Designing a nanobody against a DUF2750 protein

The binder covers a patch of helices, strands and loops on a DUF2750 domain-containing protein from Pseudoalteromonas, where acidic side chains lie among hydrophobic ones. All structures and binding effects described here are computed predictions and should not be taken as laboratory results.

Target sequence: MNNSNDIEIESQLDSFCEQVREQQTLWLLSAPDGGVASVTSAYDDNKDVLLLWHSEALAQKQCVNEWQDYTAIDISLSEYFDELAPALHDDGVWVGVNWAEGACSELSAQSLVNALTD

Starting nanobody (VHH) sequence: QVQLQESGGGLEQAGDSLRLSCAASGLTGSLYAIGWFRQAPGKEREFVAYISSRNGYTYYTNSVKGRFTISRDNAKNTVYLQMNSLKPEDTAVYYCARRILLGDFTEESQYRYWGQGTQVTVSS

A model of the two together, with the target as the first chain:
């Protein structure tokens, strides 16, 4: 991907964090077997990116094609801090926020912790 | 730190039943799963059974379907593997392991945290 949209991607991250701080919840897509939606990083072919959305509606819109059988599920912000972010860090998995139309803001799990606690 | 402790292993006769327990401590939450793996002497460790903490989805390797049942007690943060109709081929060290809900749940490389194992021996 061309990096010409870095400023817009940063604005997407700011909007995501604002909404999550207010609502205290994050959204994911979950498969029938309990797996969660991820993509390969746009910047590193060896890196998995777990997808997070700030709202059920945004997540549910992505239940098409390969994710057509997925369902939006939520976790609390405290569960992200205490459980998910440490596990993602240990596994070298990044997060991507508000993925749509093949793009999202990608960052490390700890960077998202920092952004959400600021 | 996540810690897993298996218990309940022992010596059984073919046809008997045994229940293994996997007690988890450290991290809790809804975005992980527990898998049971086993390793017989001289063989590679193999997947046995899986349960998702999120929605209770379960899956079993073919050789144990209908005989083994995996279940979870959320209040005790413990996963059980009920093993019925035991066969000598079930003899192995049984490990429980925990993963986040990414990747192929039958692949042991997808599990970050492992217990120390409990020995199950089934005599003919």
């Amino acid at each position: 991907m061309n990096n010409s949209n870095d400023i817009e991607i940063e604005s997407q991250l700011d909007s995501f964090c604002e909404q999550v701080r207010e609502q205290q919840t994050l959204w994911l897509l979950s498969a029938p077997d309990g797996g969660v939606a991820s993509v390969t990083s746009a910047y590193d072919d060896n890196k998995d990116v777990l997808l997070l959305w700030h709202s059920e509606a945004l997540a549910q819109k992505q239940c098409v094609n390969e994710w057509q059988d997925y369902t939006a599920i939520d976790i609390s912000l405290s569960e992200y801090f205490d459980e998910l972010a440490p596990a993602l860090h240990d596994d070298g998995v990044w997060v991507g926020v508000n993925w749509a139309e093949g793009a999202c803001s990608e960052l490390s799990a700890q960077s998202l912790v920092n952004a959400l606690t600021d | 730190q996540v810690q897993l402790q298996e218990s309940g292993g022992g010596l059984e006769q073919a046809g008997d039943s045994l229940r293994l327990s996997c007690a988890a401590s450290g991290l809790t939450g809804s975005l992980y799963a527990i898998g049971w793996f086993r390793q017989a002497p001289g063989k590679e460790r193999e997947f046995v059974a899986y349960i998702s903490s999120r929605n209770g989805y379960t899956y079993y390797t073919n050789s144990v379907k209908g005989r083994f049942t995996i279940s979870r007690d959320n209040a005790k943060n413990t996963v059980y593997l009920q093993m019925n109709s035991l066969k000598p081929e079930d003899t192995a060290v049984y490990y429980c392991a925990r993963r986040i809900l990414l990747g192929d749940f039958t692949e042991e490389s997808q599990y970050r945290y492992w217990g120390q194992g409990t020995q199950v021996t089934v005599s003919s």

Residues are numbered sequentially along each chain, without an antibody numbering scheme, and every mutation is in the binder. At the start, the binder's CDR1 meets target E79, E83 and several hydrophobic residues. CDR2 lies against target P32, D33 and I73, while CDR3 reaches target D33 to V36, E83, D91 and V93.

1. What does Y57M, in CDR2, do to the starting design? Predicted binding is weaker. The binder's Y57 rests against target D33, and with methionine there the complex has no reliable pose. A flat, rigid ring may cover this loop better than a flexible chain can. The starting design stays in place.

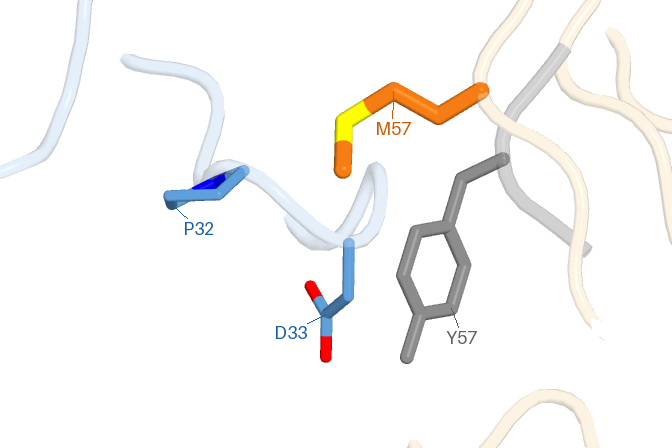
Y57M beside target P32 and D33, with the old side chain in gray, the new one in orange and target residues in blue. These views use one predicted model apiece and draw its polar contacts as dashes; the text goes by what most predictions agree on, which may be fewer bonds.

2. How does G29T, in CDR1, compare with the starting design? Predicted binding is about the same. The glycine only grazes target E79 and E83. Threonine hydrogen bonds to E79 and lies against E83, bonding to it through the binder's backbone. These extra contacts bring no clear gain, so glycine stays.

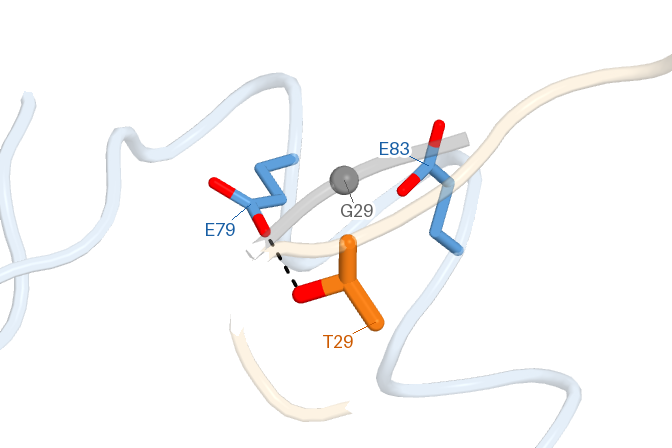
G29T with target E79 and E83.

3. What follows from L31N, also in CDR1? The model predicts far weaker binding. The binder's L31 nestles against target L28, I75 and L84, whereas the asparagine variant cannot be placed with confidence. These hydrophobic side chains offer an amide no hydrogen bonding partners, which probably makes it a poor substitute. Leucine is kept.

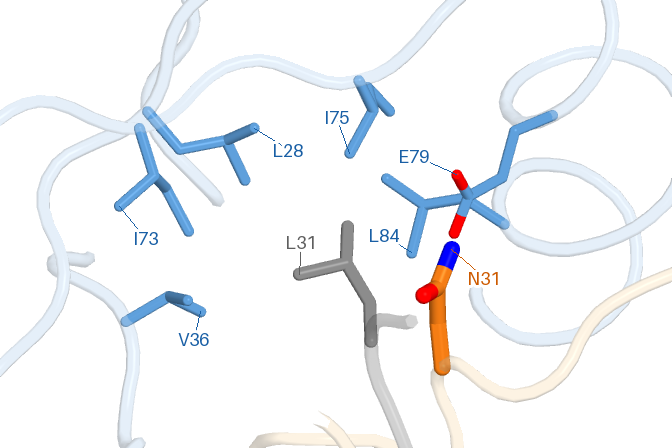
L31N, laid onto the earlier design's pose, with target residues including L28, I75 and L84.

4. How does Y57I fare in CDR2? Binding is predicted to be weaker than in the starting design. Tyrosine lies against target D33, and isoleucine, like methionine, leaves the pose uncertain. The two results suggest that hydrophobicity alone is not enough here, though they cannot separate the value of the ring from that of its hydroxyl. Tyrosine stays.

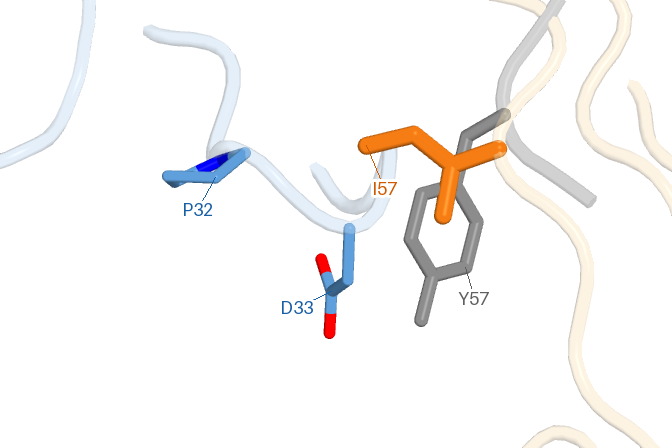
Y57I next to target P32 and D33.

5. What is the effect of Y50N, in CDR2? Predicted binding is essentially unchanged. The tyrosine only brushes target D33, and asparagine makes no lasting contact. Nearby, binder S52 gains a hydrogen bond to the backbone of target D33, and binder R54 gains one to the backbone of target D74. With no net benefit, the mutation is left behind.

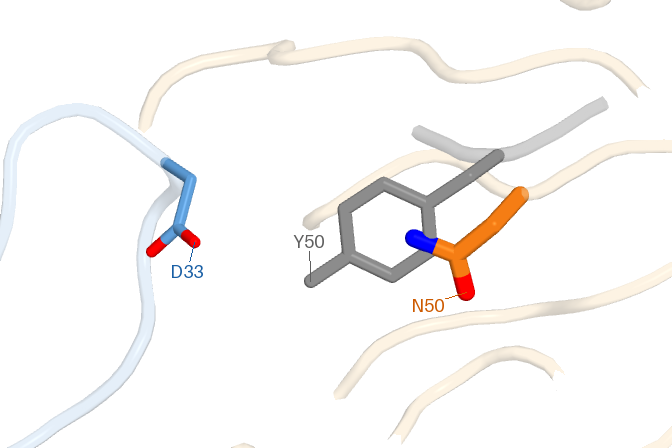
Y50N near target D33.

6. What happens with S30D+L101I, in CDR1 and CDR3? The pair gives weaker predicted binding. Binder S30 hydrogen bonds to target E79 through both side chain and backbone. Binder L101 lies along target G34, G35 and V36, with a backbone-to-backbone hydrogen bond to V36. The variant has no dependable pose. Aspartate might repel E79, and isoleucine's branch near the backbone might fit poorly, but the trial cannot assign the loss to either. Neither is kept.

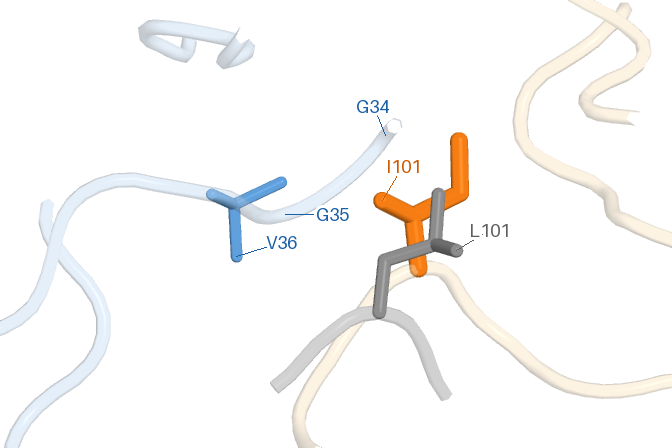
L101I with target G34, G35 and V36.

7. What does I100R, in CDR3, do? Predicted binding is stronger than in the starting design. Isoleucine makes only glancing contact with target A87, L88 and D91. Arginine lies against D91 and forms a salt bridge with it, a charge pairing that plausibly explains the gain.

Other contacts shift too. Binder L101 gives up target G34, G35 and its backbone bond with V36, and now meets target L84. Binder Y50 gains a hydrogen bond to the backbone of target D33, and binder R54 gains one to the binder's own S30. The I100R variant becomes the best design so far.

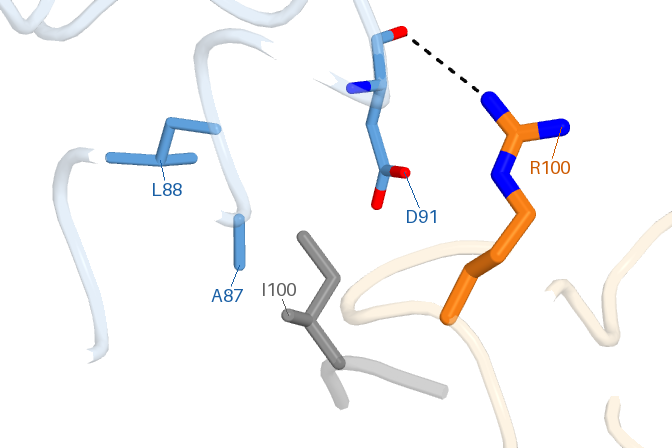
I100R with target A87, L88 and D91.

8. How does G29R, in CDR1, affect this design? Predicted binding is weaker. Where glycine skims target E79 and E83, arginine makes a backbone hydrogen bond to E83 but no salt bridge with either. Its neighbor S30 loses its backbone bond to E79. Since threonine is tolerated, the long side chain may be unsettling the loop. Nearby acids do not guarantee that a positive charge will help, and glycine remains.

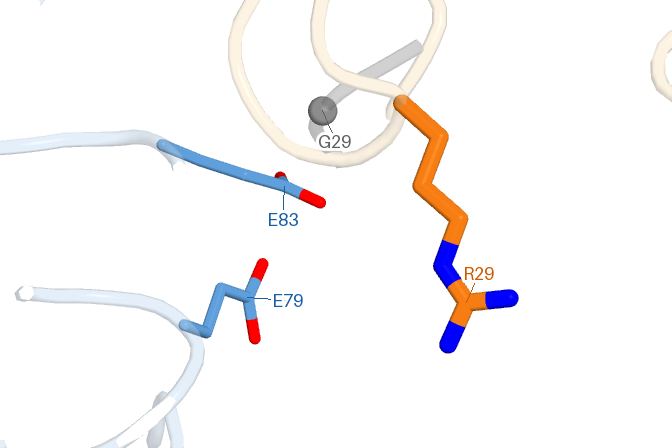
G29R beside target E79 and E83.

9. What comes of R100H, in CDR3? It is predicted to bind more weakly than the best design so far. Histidine touches target A87 and D91 and hydrogen bonds to D91, but the salt bridge is gone. Binder L101 also loses contact with target L84 and L88, as does binder R112 with target D90. A shorter, mostly uncharged side chain seems less able to hold CDR3 against this helix. Arginine is retained.

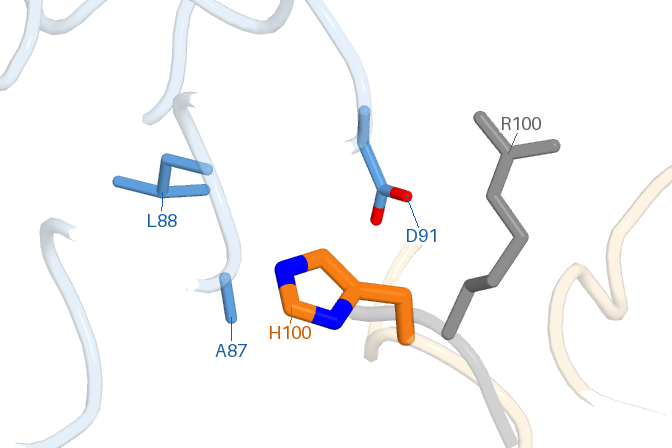
R100H with target A87, L88 and D91.

10. What does Y50E do in CDR2? Predicted binding is much weaker. In the best design so far, Y50 hydrogen bonds to the backbone of target D33, and with glutamate no trustworthy pose emerges. Neutral asparagine was tolerated before that bond formed, so a negative charge near D33 is a likely problem, perhaps compounded by losing the bond. Tyrosine stays.

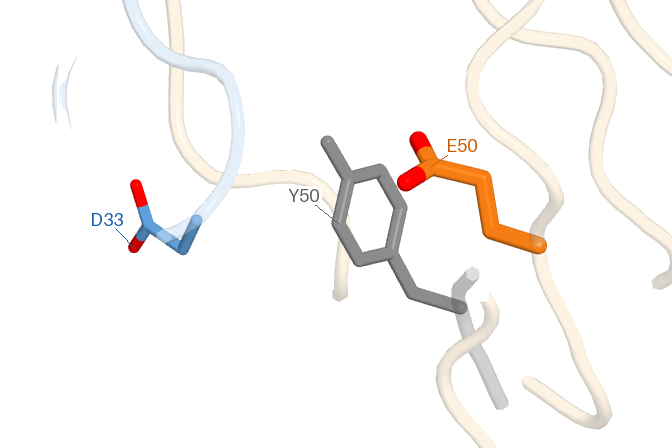
Y50E near target D33.

11. How does S52A+S109E, in CDR2 and CDR3, turn out? Together the mutations give stronger predicted binding. Position 52 only grazes target D33 and G34 as either serine or alanine, and position 109 has no steady target contact before or after. The new contacts lie elsewhere. Binder R54 trades its internal bond to S30 for a salt bridge with target D74 and a hydrogen bond to that residue's backbone, while binder Y57 gains contact with target P32. CDR2 may be settling more favorably, but neither mutation can be credited alone. Both join I100R in the best design so far.

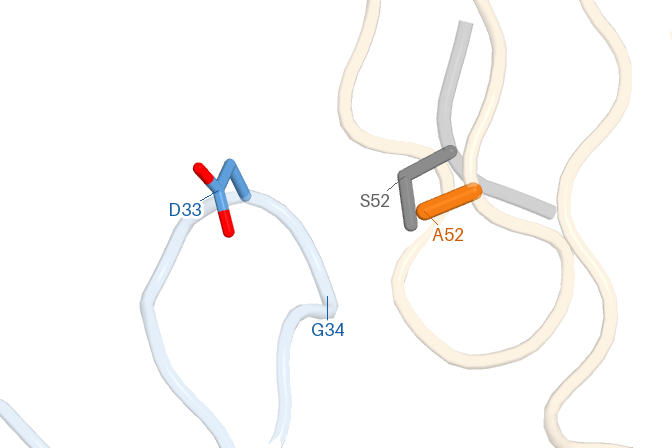
S52A with target D33 and G34.

12. What is the result of Q110N, in CDR3? Predicted binding is stronger. Neither glutamine nor the shorter asparagine makes lasting contact with the target, so the contacts do not explain the gain. An effect on the loop's shape is only a possibility. Q110N is carried forward with I100R+S52A+S109E.

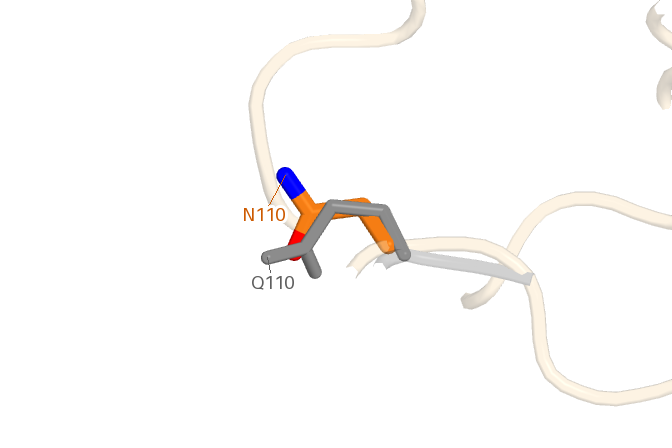
Q110N, with no target residue close enough to be drawn.

13. How does R54E, in CDR2, compare with the best design so far? Its predicted binding is weaker. Arginine rests on target I73, forms a salt bridge with target D74 and hydrogen bonds to the D74 backbone. Glutamate keeps only a faint contact with I73. The loss probably reflects how well arginine serves both neighbors, with a long chain for packing and a positive tip for the acid. R54 is kept.

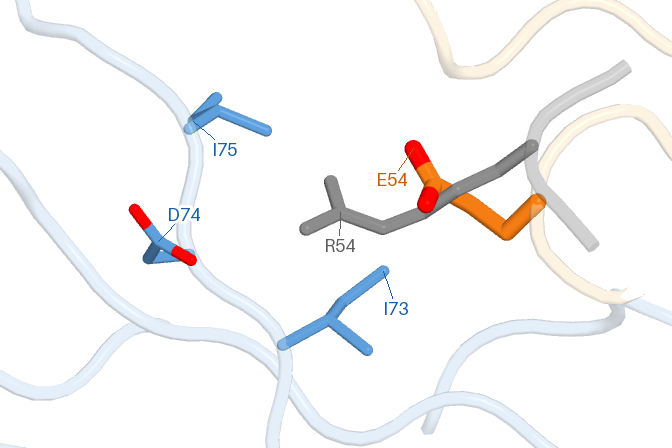
R54E with target I73, D74 and I75.

14. What happens with G29N+R100E, in CDR1 and CDR3? Weaker binding is predicted. Asparagine sits against target E79 and E83, which glycine hardly reaches. Glutamate still touches target D91 but replaces the salt bridge with two like charges close together. Binder L101 loses its contact with target A87 and its backbone bond to D91, and binder Y113 loses a hydrogen bond to target D90. Repulsion at position 100 would fit the histidine result, although G29N is never tested alone and may contribute. Both mutations are dropped.

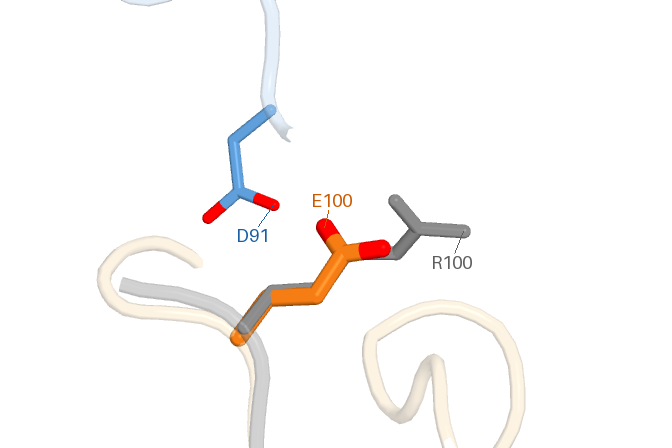
R100E next to target D91.

15. What does F105Y, in CDR3, change? Predicted binding stays about level with the best design so far. Both rings lie against target D33, and the added hydroxyl finds no hydrogen bond with the target. Either aromatic residue seems to serve, and phenylalanine remains.

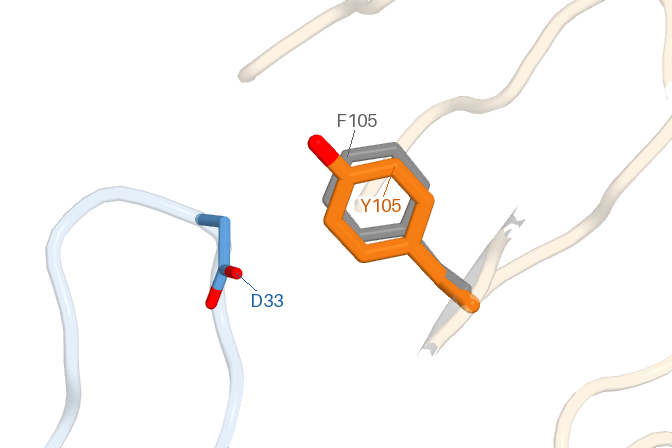
F105Y beside target D33.

16. What is the effect of L31P, in CDR1? Predicted binding is weaker. Leucine packs against target I75 and L84, while proline holds no steady contact. Binder S30 loses its backbone bond to target E79, and binder R54 switches its salt bridge from target D74 to E79. As with asparagine, losing hydrophobic packing is a likely cause, and proline's constrained backbone may also reshape the loop. Leucine stays.

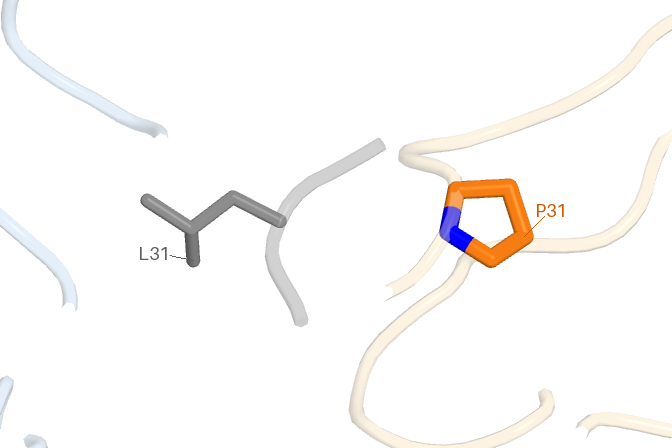
L31P, with the old binder laid onto the new pose and no target residue close enough to be drawn.

The best design overall comes from trial 12 and carries S52A+I100R+S109E+Q110N. Its predicted binding is far stronger than that of the starting design, and its interface is modelled with confidence.

Final sequence: QVQLQESGGGLEQAGDSLRLSCAASGLTGSLYAIGWFRQAPGKEREFVAYIASRNGYTYYTNSVKGRFTISRDNAKNTVYLQMNSLKPEDTAVYYCARRRLLGDFTEEENYRYWGQGTQVTVSS

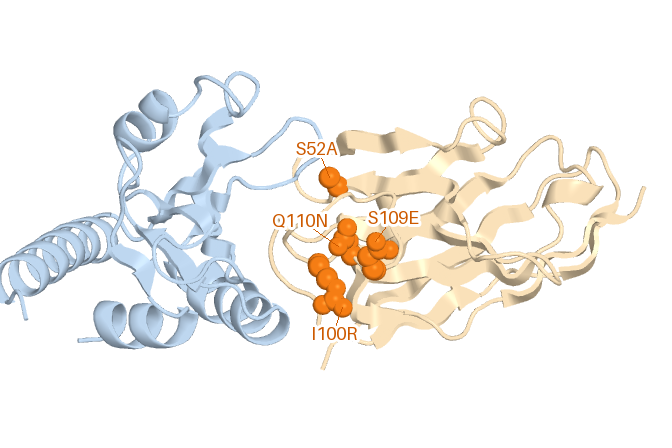
The whole final complex, with the target in pale blue, the binder in pale orange and side chains that differ from the start as orange spheres.

For this target, the predictions favor hydrophobic packing flanked by well-placed positive charges. They prefer arginine at binder positions 54 and 100, facing target D74 and D91, and leucine at 31, against target I75 and L84. Over target P32 and D33 they favor aromatic rings, with tyrosine at 57 and phenylalanine or tyrosine at 105. Binder Y50 bonds to the backbone of the same loop.

Other contacts in the final model are not tested individually. Binder T28 and S30 hydrogen bond to target E83 and E79, and binder N55 to the backbone of target P32. Binder L101 covers target L84, A87 and L88, and binder L102 meets target S38, D48 and V93. Binder R112 pairs with target D91 and, along with Y113, hydrogen bonds to target D90. The models also favor A52 with E109, and N110, though none makes a firm target contact.

The predictions argue against glutamate at binder positions 50 and 54, and probably at 100, all near target aspartates. They also disfavor histidine at 100, asparagine or proline at 31, methionine or isoleucine at 57, and arginine at 29. On this acidic surface, a positive charge appears to help where it can actually reach a partner.